The target was an acyl carrier protein from Actinomycetes.

Target sequence: MGKQVFNIDDLKRIILEGAGEPEGPGVEATTVDLEFQELGYDSLAVLETCTRIEREFGVSLDEEVLGQARTPRVLVDIVNRHLSIGESGMSEPGVHHG

Starting minibinder sequence: SELELYERLLERVYRLLARLLAANGVDFEEFRRDLEASEVGSEAELRAVKRRLAERYPMSEESQETLLALIDIYFEARGKIEELRRQ

The predicted pose of the binder on its target:
């Protein structure tokens, strides 16, 4: 409820919690366009991070994230897209009855 | 536990594979048998398995990137599970 936007600081926090310290430069505002493997994270770390994001932010990410979210910037955009859909697409307004 | 974590990740890999393969017209059971029959003890062997599976089960470039990532995760999780079960 209190967090409606996913940002780079959220990603940095979560990936550190799941995958630990990177061997490379890690996720920073200055590295958002580098691929995750260049930042020291393998595919397992990214999937684990996505699982944590889903749990914390109440979104459902699919296989798109593994193939298309090659950089922190793209992952953040994907998560925010799902946050927008999840919030706007929840619950029907009512039930008709004749 | 750590074993339960990797078991859940492997289950997720199978679910993601099933969706990806269905979207590309690839038979899930055929792919799964091929994947599970592969043995990977080195990075070079992993690259060879990935090349073989990508060639045998062609799909769009975008889907192939996802497939290769899922294969990576599969063998990492499988190896970790086997290691933890020996403890």
């Amino acid at each position: 409820m209190g967090k409606q936007v996913f940002n780079i600081d959220d990603l940095k926090r979560i990936i550190l919690e799941g995958a630990g310290e990177p061997e490379g430069p890690g996720v920073e505002a200055t590295t958002v366009d580098l691929e995750f493997q260049e930042l020291g994270y393998d595919s397992l770390a990214v999937l684990e991070t996505c699982t944590r994001i889903e749990r914390e932010f109440g979104v459902s990410l699919d296989e798109e994230v593994l193939g298309q979210a090659r950089t922190p910037r793209v992952l953040v955009d994907i998560v925010n897209r799902h946050l927008s859909i999840g919030e706007s697409g929840m619950s029907e307004p009512g039930v008709h009855h004749g | 536990s750590e074993l339960e974590l990797y078991e859940r990740l492997l289950e997720r890999v199978y679910r993601l594979l099933a969706r990806l393969l269905a979207a590309n017209g690839v038979d899930f059971e055929e792919f799964r048998r091929d994947l599970e029959a592969s043995e990977v003890g080195s990075e070079a062997e992993l690259r060879a398995v990935k090349r073989r599976l990508a060639e045998r089960y062609p799909m769009s470039e975008e889907s192939q990137e996802t497939l290769l990532a899922l294969i990576d995760i599969y063998f990492e999780a499988r190896g970790k599970i086997e290691e933890l079960r020996r403890q």

All structures and binding outcomes were computed, and none was tested by experiment.

## Design 1

E65T, T66K and A69T were introduced into binder helix 4. Glu65 had formed a salt bridge with target Arg70, Thr66 had rested against target Glu63, and Ala69 had grazed target Ser43 and Leu66. Predicted binding was essentially unchanged, and the starting sequence remained the baseline. The bridge disappeared, Lys66 met target Leu66, and binder Arg19 paired with target Asp62, so gains may have offset losses.

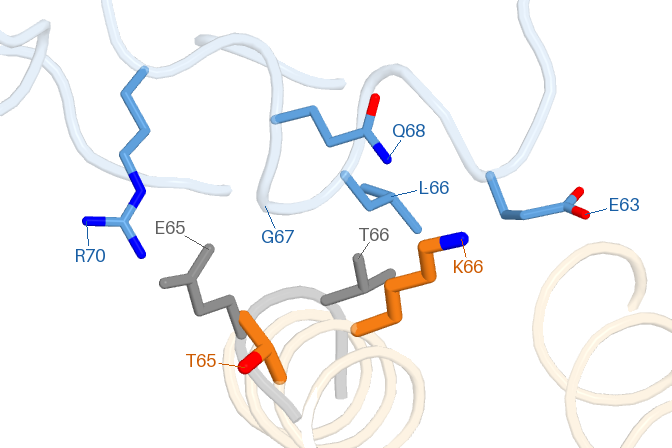
T66K and E65T near target Glu63, Leu66 and Arg70, with old side chains in gray, new ones in orange and target residues in blue. In every panel, a dashed line is a polar contact in that particular model; the text follows the consensus of the predictions, so the two can differ.

## Design 2

E65R alone replaced the glutamate paired with target Arg70. The result was a far better predicted binder and became the baseline. Arg65 hydrogen-bonded to the backbone of target Gly67 and lay against both Gly67 and Arg70. Its long reach and hydrogen-bond donors apparently outweighed the cost of bringing two positive charges together.

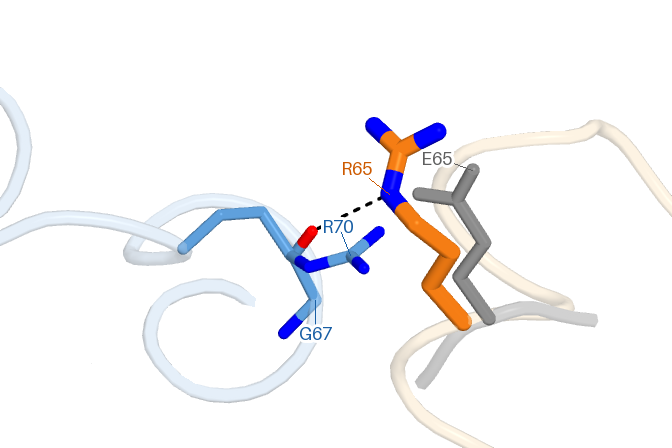
E65R beside target Gly67 and Arg70.

## Design 3

L9Y in helix 1 was combined with E62S and E76Q in helix 4. Leu9 and Glu76 had touched target Leu44, Glu76 had also sat near target Asp42, and Glu62 had hydrogen-bonded to target Gln68. Predicted binding improved, and all three replacements were kept. Tyr9 and Gln76 still touched Leu44, while Ser62 lost the hydrogen bond. Relief of repulsion from Asp42 was a plausible contributor, although it was not isolated.

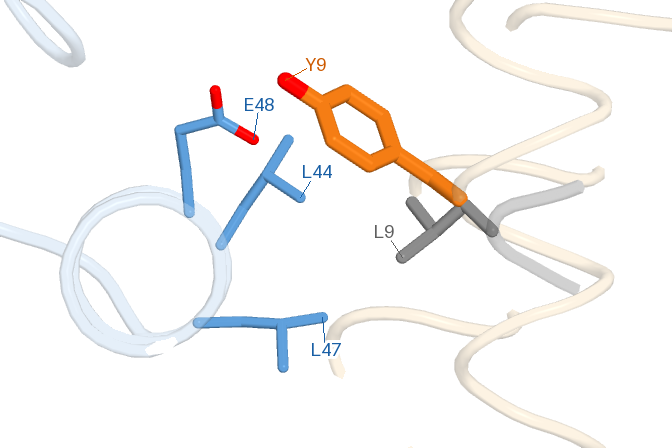
L9Y beside target Leu44, Leu47 and Glu48.

## Design 4

R12E and I73L altered a helix 1 arginine that only brushed target Thr51 in this baseline and a helix 4 isoleucine seated on target Ser43, Leu44 and Leu47. Predicted binding was greatly reduced, and the baseline stood. Glu12 touched Leu47 but lay near target Glu54, Leu73 missed Leu47, and binder Arg65 lost its packing. Repulsion between the glutamates probably contributed.

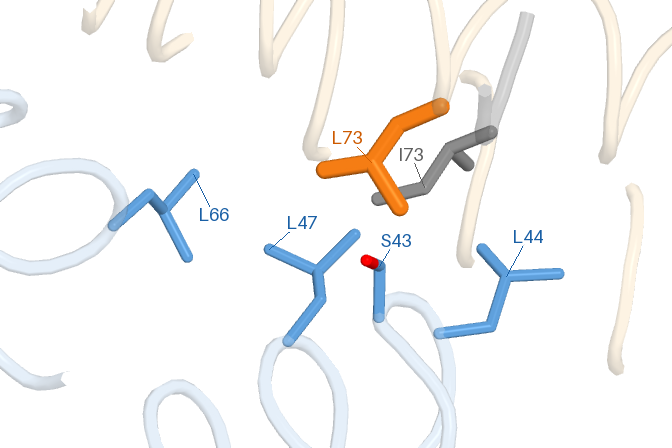
I73L among target Ser43, Leu44, Leu47 and Leu66.

## Design 5

Helix 1 received R8F and L16M. Arg8 had made no stable contact, whereas Leu16 had touched target Glu63. This design was a better predicted binder and was carried forward. Phe8 settled against target Thr51, Met16 spanned target Leu47 and Glu63, and binder Tyr9 also reached Leu47. Broader nonpolar coverage of the target surface was the likely benefit.

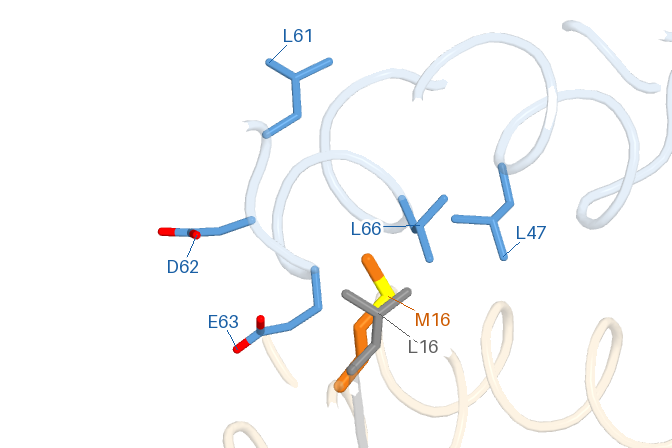
L16M near target Leu47, Glu63 and Leu66.

## Design 6

F8G removed the ring resting on target Thr51. Predicted binding was reduced, so Phe8 was retained. Gly8 made no lasting contact, and binder Tyr9 exchanged its packing against target Leu47 for a hydrogen bond to target Glu48. The ring's contact therefore seemed useful, although glycine may also have destabilized the helix.

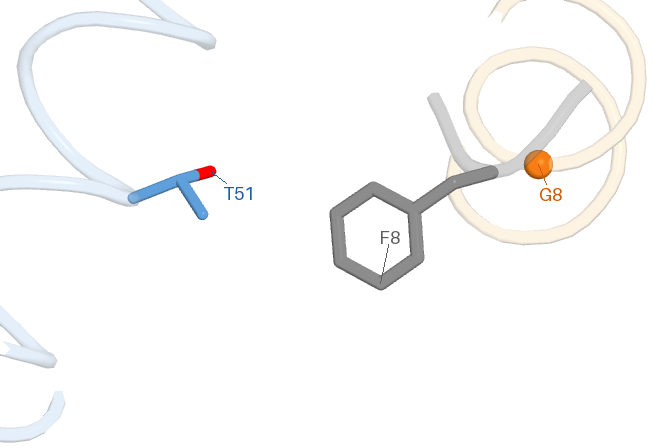
F8G opposite target Thr51.

## Design 7

R12H was paired with L70A in helix 4. In this baseline, Arg12 lay along target Leu47, hydrogen-bonded to Thr51 and formed a salt bridge with Glu54, while binder Leu70 touched target Leu66. The pair gave a much poorer predicted binder and was discarded. His12 merely grazed Leu47, and Ala70 lost contact. Both were probably too short, and the largely neutral histidine was ill suited to pairing with Glu54.

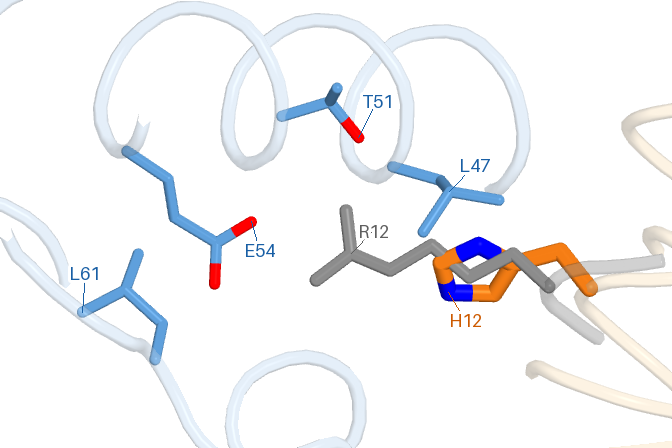
R12H near target Leu47, Thr51, Glu54 and Leu61.

## Design 8

M16Y and L70W placed aromatic rings where Met16 had touched target Leu47 and Glu63 and Leu70 had touched target Leu66. A large reduction in predicted binding followed, and neither was kept. Trp70 still met Leu66, but Tyr16 retained only Glu63, with which binder Thr66 lost contact. The rings may have been too bulky for close packing here.

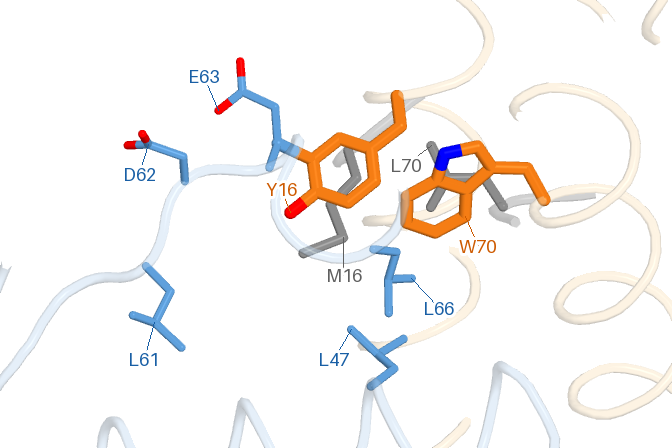
M16Y and L70W near target Leu47, Glu63 and Leu66.

## Design 9

S62E restored the original glutamate in place of a serine with no consistent target contact. Predicted binding stayed about the same, and the baseline kept Ser62. Glu62 regained its packing and hydrogen bond with target Gln68. Such a bond may add little when water can satisfy both partners equally well.

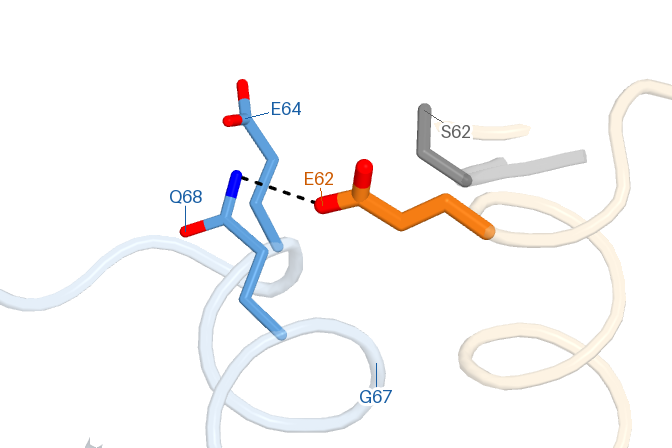
S62E near target Glu64, Gly67 and Gln68.

## Design 10

R12K and I73A were made together. Arg12 had engaged target Leu47, Thr51 and Glu54, and Ile73 had covered target Ser43, Leu44, Leu47 and Leu66. Predicted binding was improved, giving a new baseline. Lys12 preserved the packing, hydrogen bond and salt bridge, while Ala73 touched only Ser43. Binder Gln76 gained a hydrogen bond to the Ser43 backbone and binder Ala77 reached Leu44, although hydrogen bonds to target Asp42 and Gly67 were lost. The smaller alanine may have let helix 4 settle closer, but the two replacements were not tested separately.

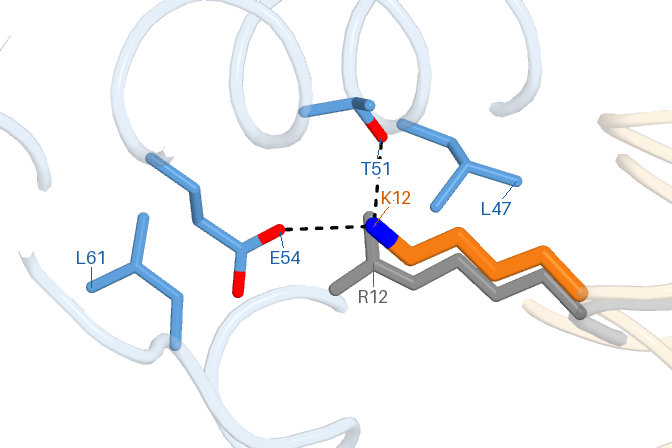
R12K near target Leu47, Thr51, Glu54 and Leu61.

## Design 11

Y6M and Y9N replaced two helix 1 tyrosines. Both had touched target Leu44, and Tyr9 had also covered target Leu47, Glu48 and Thr51. With predicted binding effectively unchanged, the tyrosines stayed. Both new residues touched Leu44, Asn9 hydrogen-bonded to Glu48, and binder Ala69 and Asp72 gained hydrogen bonds with target Ser43. These polar contacts possibly compensated for the lost aromatic packing.

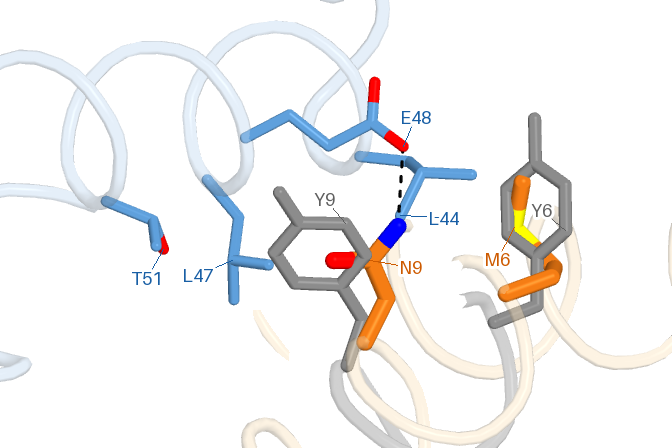
Y9N and Y6M beside target Leu44, Leu47, Glu48 and Thr51.

## Design 12

Y6F and A69G trimmed residues that had contacted target Leu44 and Leu66, respectively. The design was a poorer predicted binder and was set aside. Phe6 still met Leu44, whereas Gly69 left Leu66 and only skimmed target Ser43. Losing alanine's methyl group and helix-forming tendency was a plausible cause, though the missing tyrosine hydroxyl could also have mattered.

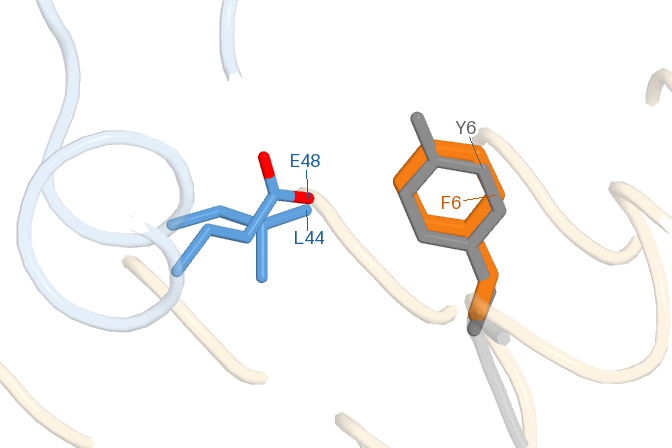
Y6F beside target Leu44 and Glu48.

## Design 13

Q76S and A77L changed two helix 4 residues lying against target Leu44. Gln76 had also touched target Asp42 and hydrogen-bonded to the target backbone at Ser43 and Leu44. Predicted binding showed no clear change, and neither replacement was adopted. Ser76 lost the hydrogen bonds. Binder Ser76, Leu77 and Lys80 contacted Leu44 while binder Tyr6 and Tyr9 left it, suggesting that packing had mainly been redistributed.

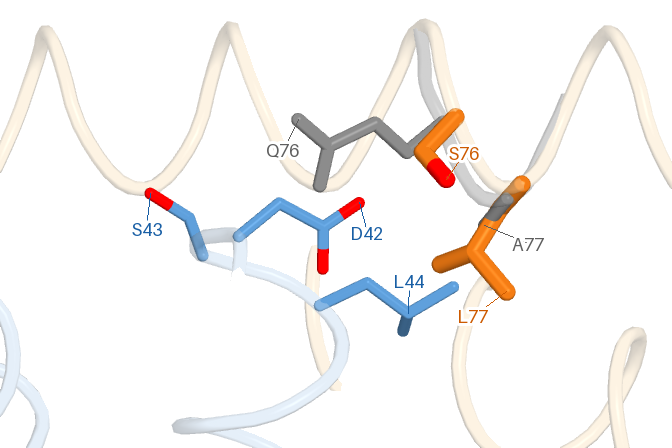
Q76S and A77L near target Asp42, Ser43 and Leu44.

## Design 14

Y6E and L70F replaced the tyrosine on target Leu44 and the leucine on target Leu66. They reduced predicted binding and were dropped. Phe70 contacted target Glu63 and Leu66, but Glu6 left Leu44 and sat near target Glu48. Binder Tyr9 and Thr66 also lost contacts. Charge repulsion, crowding by the ring, or both could have been responsible.

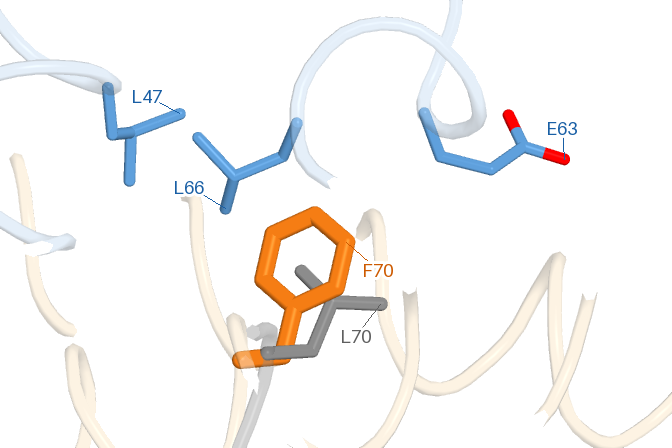
L70F near target Leu47, Glu63 and Leu66.

## Design 15

V13K, M16L and A69L were combined. Val13 in helix 1 had lightly touched target Leu47, Met16 had spanned target Leu47 and Glu63, and Ala69 had met target Leu66. This was a far poorer predicted binder, and the baseline was retained. No reliable binding pose emerged, so contacts could not explain the result. A charge beside Leu47 or extra bulk beside Leu66 might have disrupted the fit.

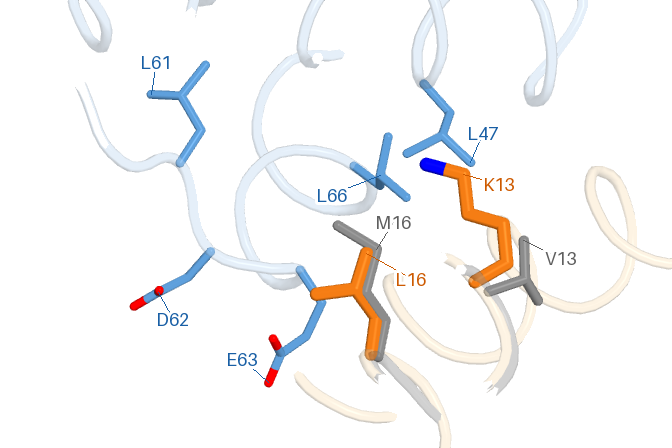
M16L and V13K, superimposed on the baseline pose, near target Leu47, Glu63 and Leu66.

## Design 16

T66N and L70I altered residues resting on target Glu63 and Leu66, respectively. Predicted binding was reduced, and both were left out. Asn66 shifted to target Glu64 and hydrogen-bonded to the Gly67 backbone, Ile70 made only glancing contacts, and binder Lys12 lost its hydrogen bond to target Thr51. The new interactions apparently did not make up for those lost.

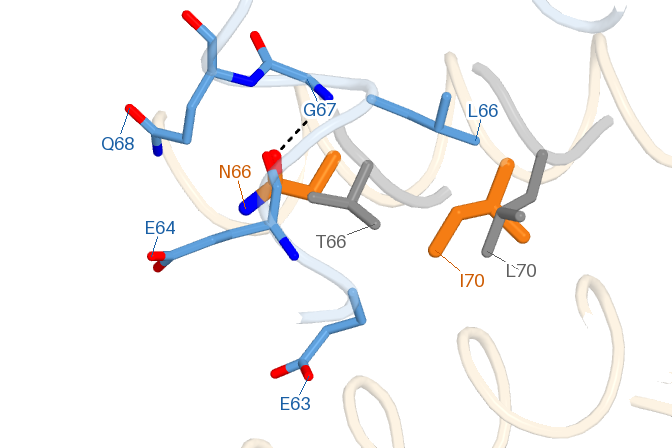
T66N and L70I near target Glu63, Glu64, Leu66 and Gly67.

## Design 17

M16H and T66K replaced two residues touching target Glu63, of which Met16 had also reached target Leu47. Predicted binding was sharply reduced, leaving the baseline in place. The binder could not be positioned with confidence, so its contacts were unknown. Because T66K had been tolerated in Design 1, the polar histidine was the likelier cause, although the surrounding sequence differed.

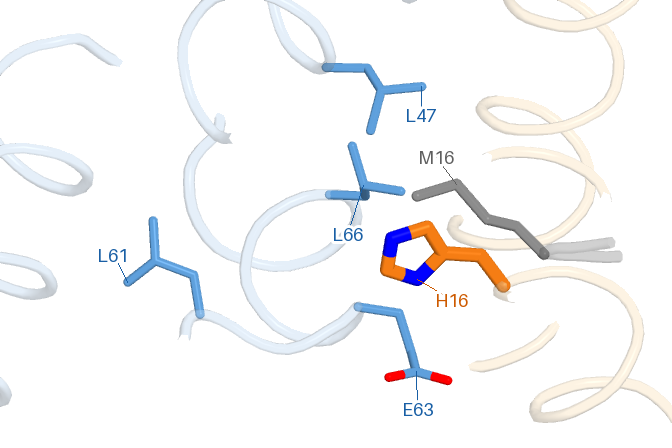
M16H with target Leu47, Leu61, Glu63 and Leu66.

## Resulting binder and target preferences

Design 10 was the best overall, carrying R8F, L9Y, R12K, L16M, E62S, E65R, I73A and E76Q. It was a far better predicted binder than the starting sequence, and its interface was modelled with confidence.

Final sequence: SELELYEFYLEKVYRMLARLLAANGVDFEEFRRDLEASEVGSEAELRAVKRRLAERYPMSESSQRTLLALIDAYFQARGKIEELRRQ

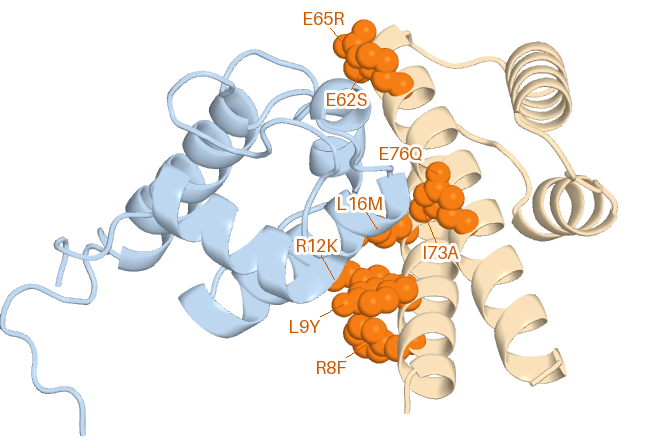
The final complex, with the target in pale blue, the binder in pale orange and side chains that differ from the start as orange spheres.

On binder helix 1, the predictions favored nonpolar coverage of target Leu44, Leu47 and Thr51, supplied by Tyr6, Phe8, Tyr9 and the flexible Met16, although methionine and asparagine together could stand in for the tyrosines. They also favored a long, positively charged residue at position 12 facing target Glu54. Binder Arg19, which was never varied, paired with target Glu63.

On helix 4, arginine at position 65, near target Gly67, gave the only large predicted gain traced to one replacement. The favored arrangement also placed binder Thr66 on target Glu63, binder Ala69 and Leu70 on target Leu66, and the binder's small Ala73 and neutral Gln76 near target Ser43.

The predictions disfavored glycine at binder positions 8 and 69, acidic residues facing target Glu48 or Glu54, histidine at position 12, ring-bearing residues at position 16, and every tested departure from Leu70. Except for F8G, these cautions came from combined replacements and remained tentative for any single position.